Student: What is the target?

Tutor: MraZ, a transcriptional regulator from a Rhodospirillaceae bacterium. The site combines helices, strand residues and loops, with nonpolar side chains set among charged ones.

Student: The target's sequence is: MPVFVGTHINKIDRKGRVSVPALFRASFGEAVTAGAYAMRSISGVKALDVFTPDAFARLAESIENPFAEEHDDVTNAIFGASQHIGIDGEGRVMLPDMFRAYAGITDQVCFIGRGNYFQMWNPEDGVAQQEEAFQRAVANRANIRLSLSGRGEGL

The starting binder, a nanobody numbered sequentially along its chain, is: QVKLEESGGGSVQAGGSLRLSCAASGHTDGLKIYGWFRQVPGKEREGVARIITAYGPTWYADSVRDRFTISQDNAKNTVYLQMNSLKLEDTAIYYCTLLLVYLGIDFEKYRVWGQGTQVTVSS

Predicted complex (target, then binder):
């Protein structure tokens, strides 16, 4: 299972070509030749979510129709705007215009690892989101310290 | 842990309007699918409306289409159900639900339910 971690900023050219960070390409392993799936972030932030083919398939399998009705195709509603993007021999992808516009990407892409997938942000928003995520993690760790300590319960 | 709190229920005459609210609290990163179900006591629960907050697509049961509107305010983590032209058969307990898919090392999913809010339509 690939693990994407860390933050990188690379230039993107006017045609939308940008290098995927070497560490992220290494995390693809052999799957790099199969390319990736990109979409507007499914969490609703102004970023792109990028998945390996296997991670994309697992995400699709994890989504269930909450109403179990044939006329409500939640999977198509979520994935209908996703695109396969090839990673070329130089480790670059071509980002479509609509994706760049959605994320506000102009001349640089901020790549952020998220574990089993990664995101592409404009640099300003990517840096701001990283700071907000850190502050949330600090708050959540403080909220769960009693349960994590466990020493009074089973030690 | 995510919790859902419904409000806005009550009594109204047929033809009237109500707006239900569903506020989510707690950390809600990931894919979010909000829905409203309703249940008449003694009958099966039925889906009313659903919104996928990341993309905004909506779905409505045929019985409420064109009368009910689901919408969202992402800044408040709140989803609304605007109910217009209410009919006697709309009388039910309305439940907000959220299907979450967490994105991380593994994709984990679970569903959260609100406690329900009564809507009563009288002639």
């Amino acid at each position: 299972m690939p693990v994407f971690v860390g933050t990188h900023i690379n230039k993107i050219d006017r045609k939308g070509r940008v290098s995927v960070p070497a560490l992220f390409r290494a995390s693809f392993g052999e799957a790099v030749t199969a390319g990736a799936y990109a979409m507007r972030s499914i969490s609703g932030v102004k970023a792109l979510d990028v998945f390996t083919p296997d991670a994309f398939a697992r995400l699709a399998e994890s989504i269930e129709n909450p109403f179990a009705e044939e006329h409500d195709d939640v999977t198509n509603a979520i994935f209908g705007a996703s695109q396969h993007i090839g990673i070329d021999g130089e480790g670059r992808v071509m980002l479509p215009d609509m994706f760049r516009a959605y994320a506000g990407i102009t001349d640089q892409v901020c790549f952020i690892g998220r574990g089993n997938y990664f995101q592409m942000w404009n640099p300003e928003d990517g840096v701001a989101q990283q700071e907000e995520a850190f502050q949330r993690a600090v708050a959540n760790r403080a909220n769960i310290r009693l349960s994590l300590s466990g020493r009074g319960e089973g030690l | 842990q995510v919790k859902l709190e419904e409000s806005g229920g009550g009594s109204v005459q047929a033809g009237g309007s109500l707006r239900l609210s569903c506020a989510a609290s707690g950390h809600t990163d990931g894919l979010k699918i909000y829905g409203w179900f309703r249940q008449v006591p003694g009958k099966e629960r039925e889906g009313v409306a659903r919104i996928i907050t990341a993309y905004g697509p909506t779905w409505y049961a045929d019985s409420v289409r064109d009368r009910f509107t689901i919408s969202q305010d992402n800044a408040k983590n709140t989803v609304y159900l605007q109910m217009n032209s209410l009919k006697l058969e709309d009388t039910a307990i309305y439940y907000c639900t959220l299907l979450l898919v967490y994105l991380g090392i593994d994709f984990e999913k679970y569903r959260v339910w609100g406690q329900g809010t009564q809507v009563t339509v009288s002639s």

How are its variants judged?

Tutor: Each is compared with the reference, the best design so far. All structures and binding outcomes here are computed predictions, not measurements.

Student: What does threonine in place of the binder's Ile33, in CDR1, do?

Tutor: Computed binding goes down. Isoleucine only grazes the target's Ile63, Pro66, Val74 and Ile78, yet with threonine there is no reliable pose. A smaller, polar side chain probably suits those nonpolar surroundings poorly.

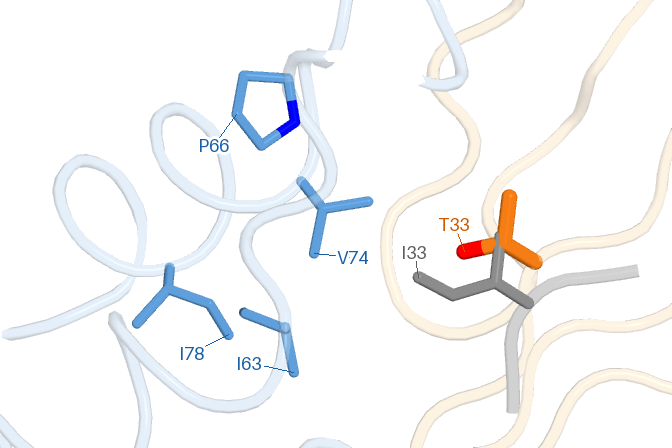
Threonine in place of Ile33 near the target's Ile63, Pro66, Val74 and Ile78, with the old side chain gray, the new one orange and target residues blue. The close-ups each come from a single predicted structure, whose polar contacts are dashed; the text goes by what most predictions agree on, which may be fewer bonds.

Student: And phenylalanine in place of Leu99, in CDR3?

Tutor: That comes out ahead in the prediction and becomes the reference. Leucine hardly reaches the target's Glu64, whereas the ring rests against both Ile63 and Glu64. The added nonpolar surface seems to outweigh a lost contact between the binder's His27 and the target's Arg136.

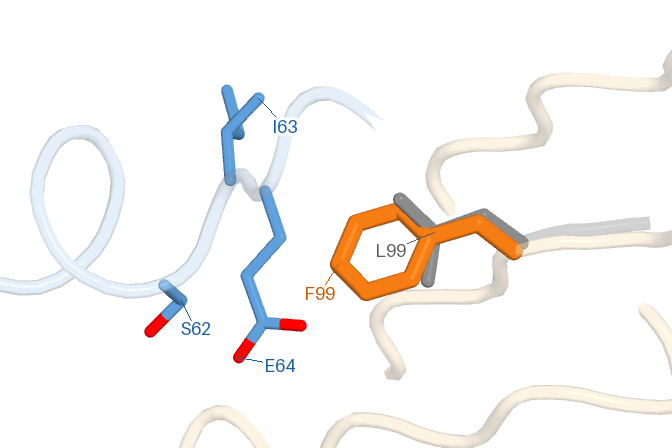
Phenylalanine in place of Leu99, beside the target's Ser62, Ile63 and Glu64.

Student: What about histidine in place of Gly104, also in CDR3?

Tutor: Computed binding holds level, so glycine stays. Its backbone hydrogen bond to the target's Asn116 gives way to faint contacts with Arg114, Asn116 and Tyr117. The binder's Arg50 also gains contact with the target's Val74, so gains and losses may cancel.

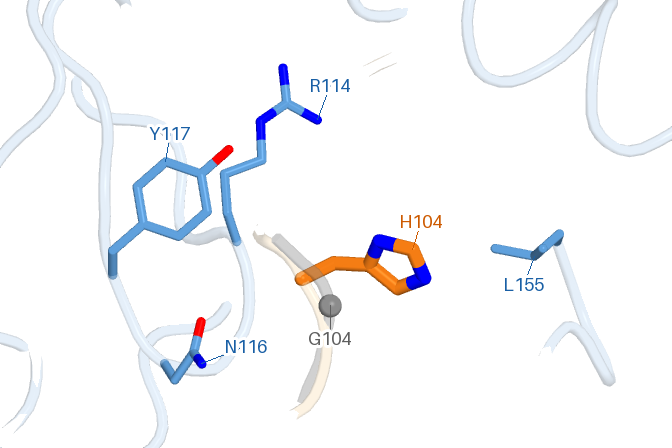
Histidine in place of Gly104, near the target's Arg114, Asn116 and Tyr117.

Student: Suppose CDR1 has methionine in place of Gly30.

Tutor: The variant falls behind in the prediction. Both residues merely brush the target's Ile42 and Ser43, so the contacts do not explain why.

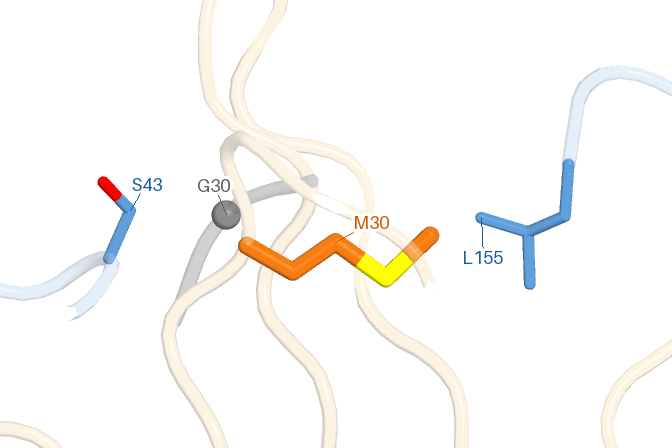
Methionine in place of Gly30, with the target's Ser43 and Leu155.

Student: How does leucine in place of Arg111, in CDR3, fare?

Tutor: It is about even in the prediction and is not kept. Neither side chain holds a lasting contact here. Elsewhere, the binder gains packing on the target's Val74 and Ala81, but its Arg50 loses a salt bridge to Asp72 and its Ile52 leaves Ile78.

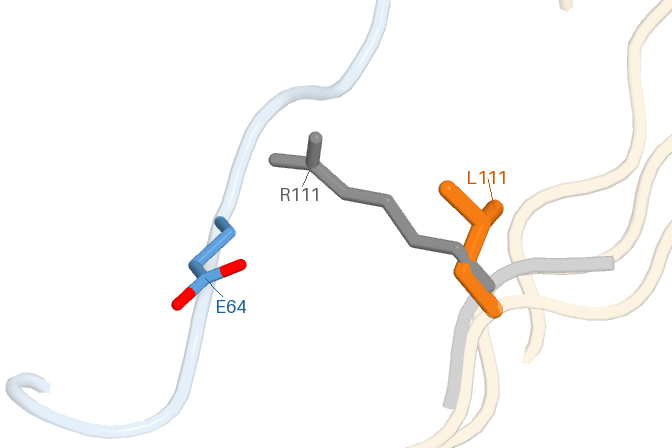
Leucine in place of Arg111, near the target's Glu64.

Student: What happens with leucine in place of Gly30, tyrosine in place of CDR2's Ile52 and tyrosine in place of CDR3's Phe107, all together?

Tutor: Computed binding drops sharply, leaving no trustworthy pose. In the reference, Gly30 skims the target's Ile42 and Ser43, Ile52 lies against Ile78, and Phe107 nestles among Phe51, Arg58, Leu59 and Asn116. All three mutations add bulk, so crowding is plausible, but none can be singled out.

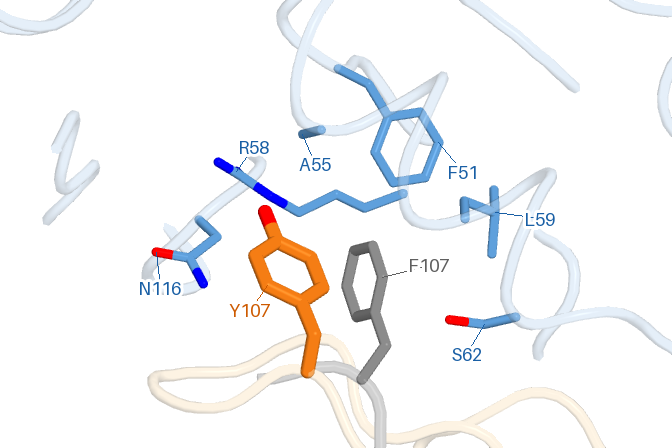
Tyrosine in place of Phe107, among the target's Phe51, Arg58, Leu59 and Asn116.

Student: And arginine in place of Ile52, serine in place of Ala54 and lysine in place of Arg111?

Tutor: This combination comes out far behind in the prediction, with no dependable pose. Ile52 and Ala54, both in CDR2, normally cover the target's Ile78 and Ile42, while Arg111 has no stable partner. Putting charge and polarity against those isoleucines may be costly, though the effects cannot be separated.

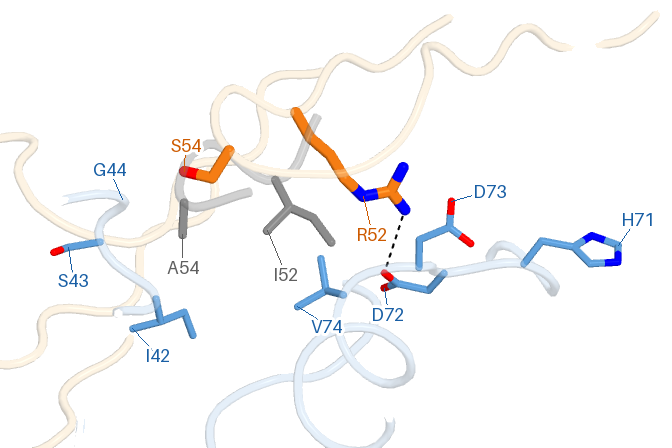
Arginine in place of Ile52 and serine in place of Ala54, near the target's Ile42, Ser43, Asp73 and Val74.

Student: What does glutamine in place of Val101, in CDR3, give?

Tutor: Computed binding goes down. Valine lightly touches the target's Leu59 and Ser62. Glutamine makes a hydrogen bond to Ser62, but the binder's Leu31 and Ile52 both lose contact with the target's Ile78. The new bond may not repay that loss and the cost of taking an amide out of water.

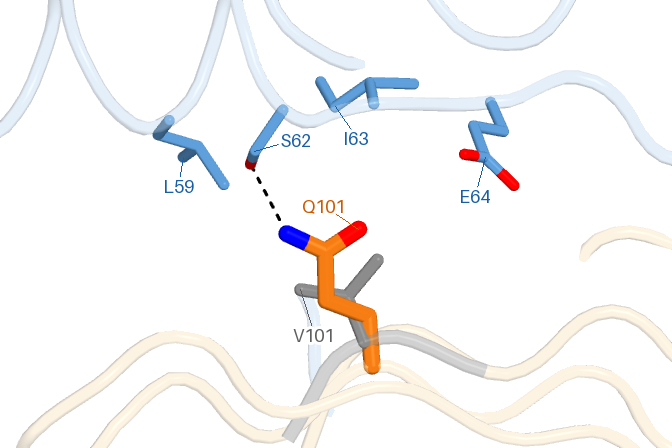
Glutamine in place of Val101, beside the target's Leu59, Ser62, Ile63 and Glu64.

Student: And leucine in place of Val101?

Tutor: This variant moves ahead in the prediction and is the new reference. Leucine packs against the target's Ser62, which valine scarcely reaches. Since glutamine is also longer than valine, the position appears to reward extra reach when it is nonpolar.

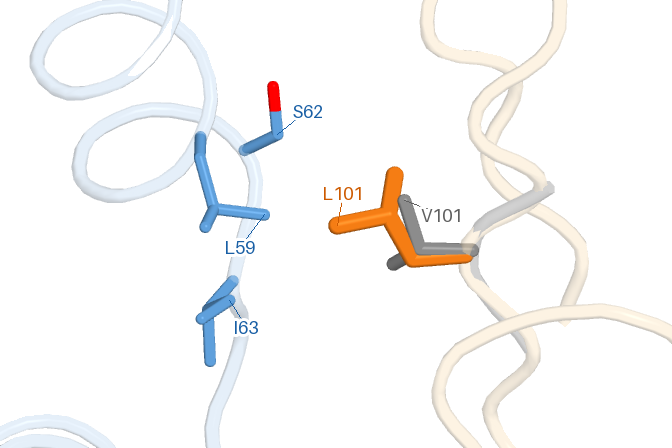
Leucine in place of Val101, beside the target's Leu59, Ser62 and Ile63.

Student: What about tyrosine in place of Ile33?

Tutor: It comes out behind in the prediction. Isoleucine now rests on the target's Pro66. Tyrosine keeps that contact, adds Val74 and forms a hydrogen bond to the backbone of Glu64. However, the binder's Ile52 loses the target's Ile78, Trp59 loses Asp72, and Arg50 switches its salt bridge from Asp72 to Asp73. The ring may displace its neighbors. Taken with threonine, this suggests a preference for a medium-sized nonpolar residue.

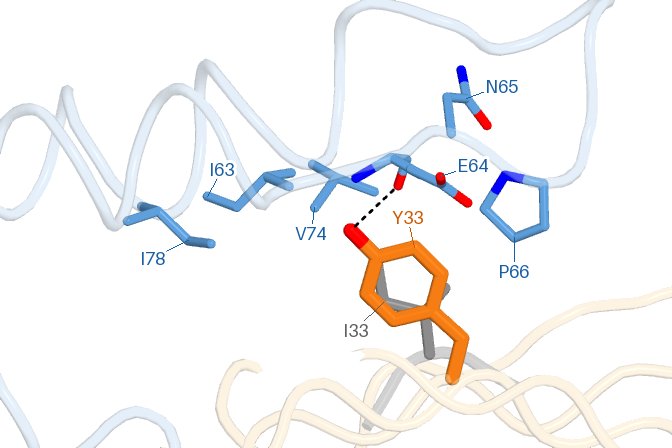
Tyrosine in place of Ile33, near the target's Glu64, Pro66, Val74 and Ile78.

Student: Consider histidine in place of CDR2's Arg50, with valine in place of Ile105 and isoleucine in place of Phe107 in CDR3.

Tutor: Computed binding falls steeply. Histidine keeps the target's Phe67 and reaches Glu70, but lacks arginine's salt bridge to Asp72. Val105 loses the backbone hydrogen bond to Asn116. Ile107 retains Arg58 and gains Ser62, but gives up Leu59 and Asn116. The binder's Trp59 also comes away from Phe67 and Asp72. Any of these losses could contribute.

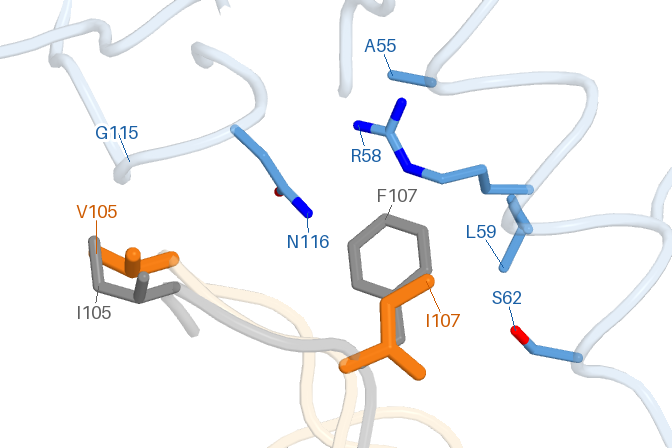
Valine in place of Ile105 and isoleucine in place of Phe107, near the target's Arg58, Leu59, Ser62 and Asn116.

Student: How about phenylalanine in place of Ile105?

Tutor: Computed binding goes up, and the reference takes this mutation. The backbone hydrogen bond to the target's Asn116 survives, while the ring adds packing on Val3, Val5 and Gly115. Covering that nonpolar patch probably accounts for the gain, although the binder's Lys109 loses contact with the target's Ser62.

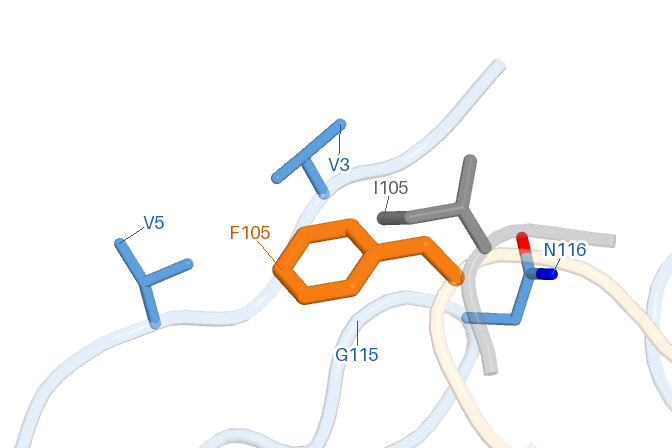
Phenylalanine in place of Ile105, with the target's Val3, Val5, Gly115 and Asn116.

Student: And asparagine in place of Phe99?

Tutor: That lands far behind in the prediction. Asparagine forms a hydrogen bond to the backbone of the target's Glu64 and touches Pro66, but the ring's packing on Ile63 and Glu64 is gone. Phenylalanine is favored over leucine too, so a broad nonpolar face seems to matter here.

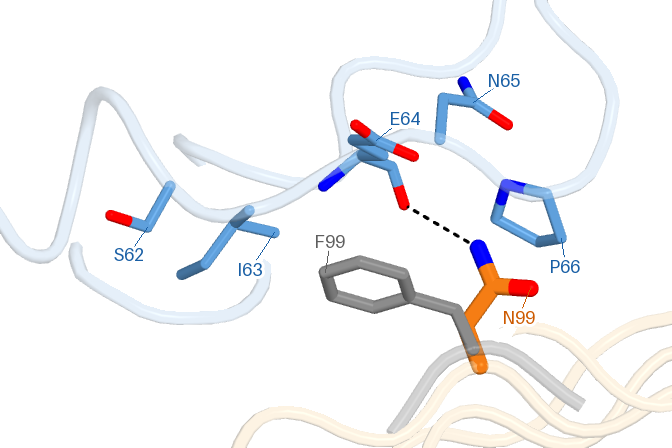
Asparagine in place of Phe99, near the target's Ile63, Glu64 and Pro66.

Student: What follows from leucine in place of Ile52 and valine in place of Pro57 in CDR2, plus leucine in place of Arg111?

Tutor: The variant comes out ahead in the prediction, and all three are carried forward. Leu52 keeps the contact with the target's Ile78. Val57 covers Val74 as well as the Ala77 that proline touches. Leu111 trades the salt bridge arginine makes with Glu64 in this reference for packing on Phe67.

The pose also shifts, bringing the binder's Ile33 onto the target's Val74 and Tyr55 onto Ala77, while contacts with Ile63, Pro66 and Phe67 are lost elsewhere. Broader nonpolar coverage may help, but no single mutation earns the credit, and Leu111 alone is neutral in the earlier background.

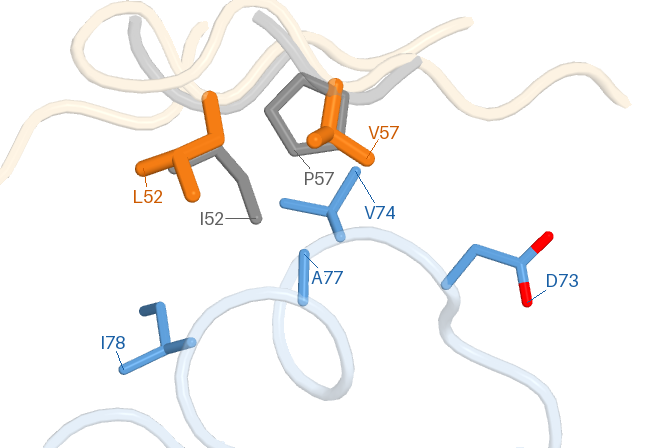
Leucine in place of Ile52 and valine in place of Pro57, beside the target's Val74, Ala77 and Ile78.

Student: What does serine in place of Tyr55, in CDR2, do?

Tutor: Computed binding goes down a long way. Tyrosine forms a hydrogen bond to the backbone of the target's Arg40 and lies against Arg40, Ala77, Ile78 and Ala81. Serine holds none of these, and the pose moves. It retains a hydroxyl but presumably lacks the reach and surface to link these residues.

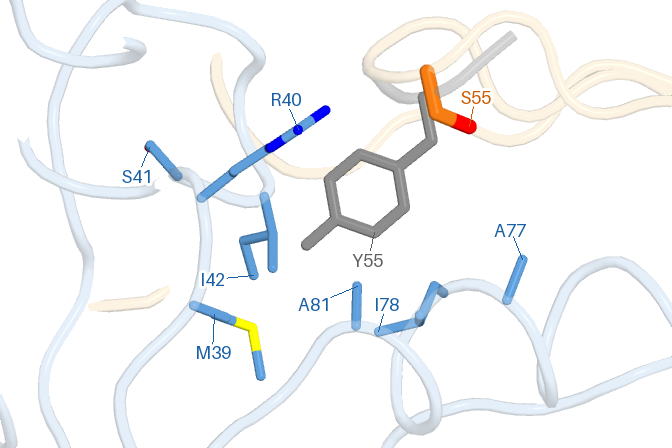
Serine in place of Tyr55, near the target's Arg40, Ala77, Ile78 and Ala81.

Student: Which design is best overall?

Tutor: The one carrying Leu52, Val57, Phe99, Leu101, Phe105 and Leu111. It comes out far ahead of the start in the prediction, with a confidently modelled interface.

Its sequence is: QVKLEESGGGSVQAGGSLRLSCAASGHTDGLKIYGWFRQVPGKEREGVARILTAYGVTWYADSVRDRFTISQDNAKNTVYLQMNSLKLEDTAIYYCTLFLLYLGFDFEKYLVWGQGTQVTVSS

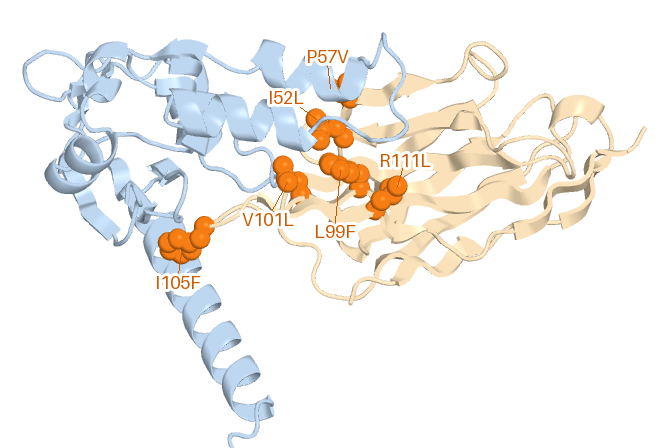
The whole final complex, with the target pale blue, the binder pale orange and side chains that differ from the start as orange spheres.

Student: So what does this target want from a binder?

Tutor: The predictions favor nonpolar packing around a few backbone hydrogen bonds. Single mutations support tyrosine at binder position 55, linking the target's Arg40 to the helix around Ile78. They also support phenylalanine at 99 against Ile63, leucine at 101 against Ser62, phenylalanine at 105 over Val3 and Val5, and isoleucine at 33 near Val74.

With evidence only from combined mutations, they favor aliphatic residues at 52 and 57 along that same helix, and keeping phenylalanine at 107 beside the target's Phe51 and Leu59. Leucine at 111 is accommodated against Phe67.

The predictions argue against shrinking Tyr55, putting methionine at 30, and placing the tested polar residues at 33, 99 or 101. At those three positions, a new hydrogen bond is a poor trade for well-fitted nonpolar packing.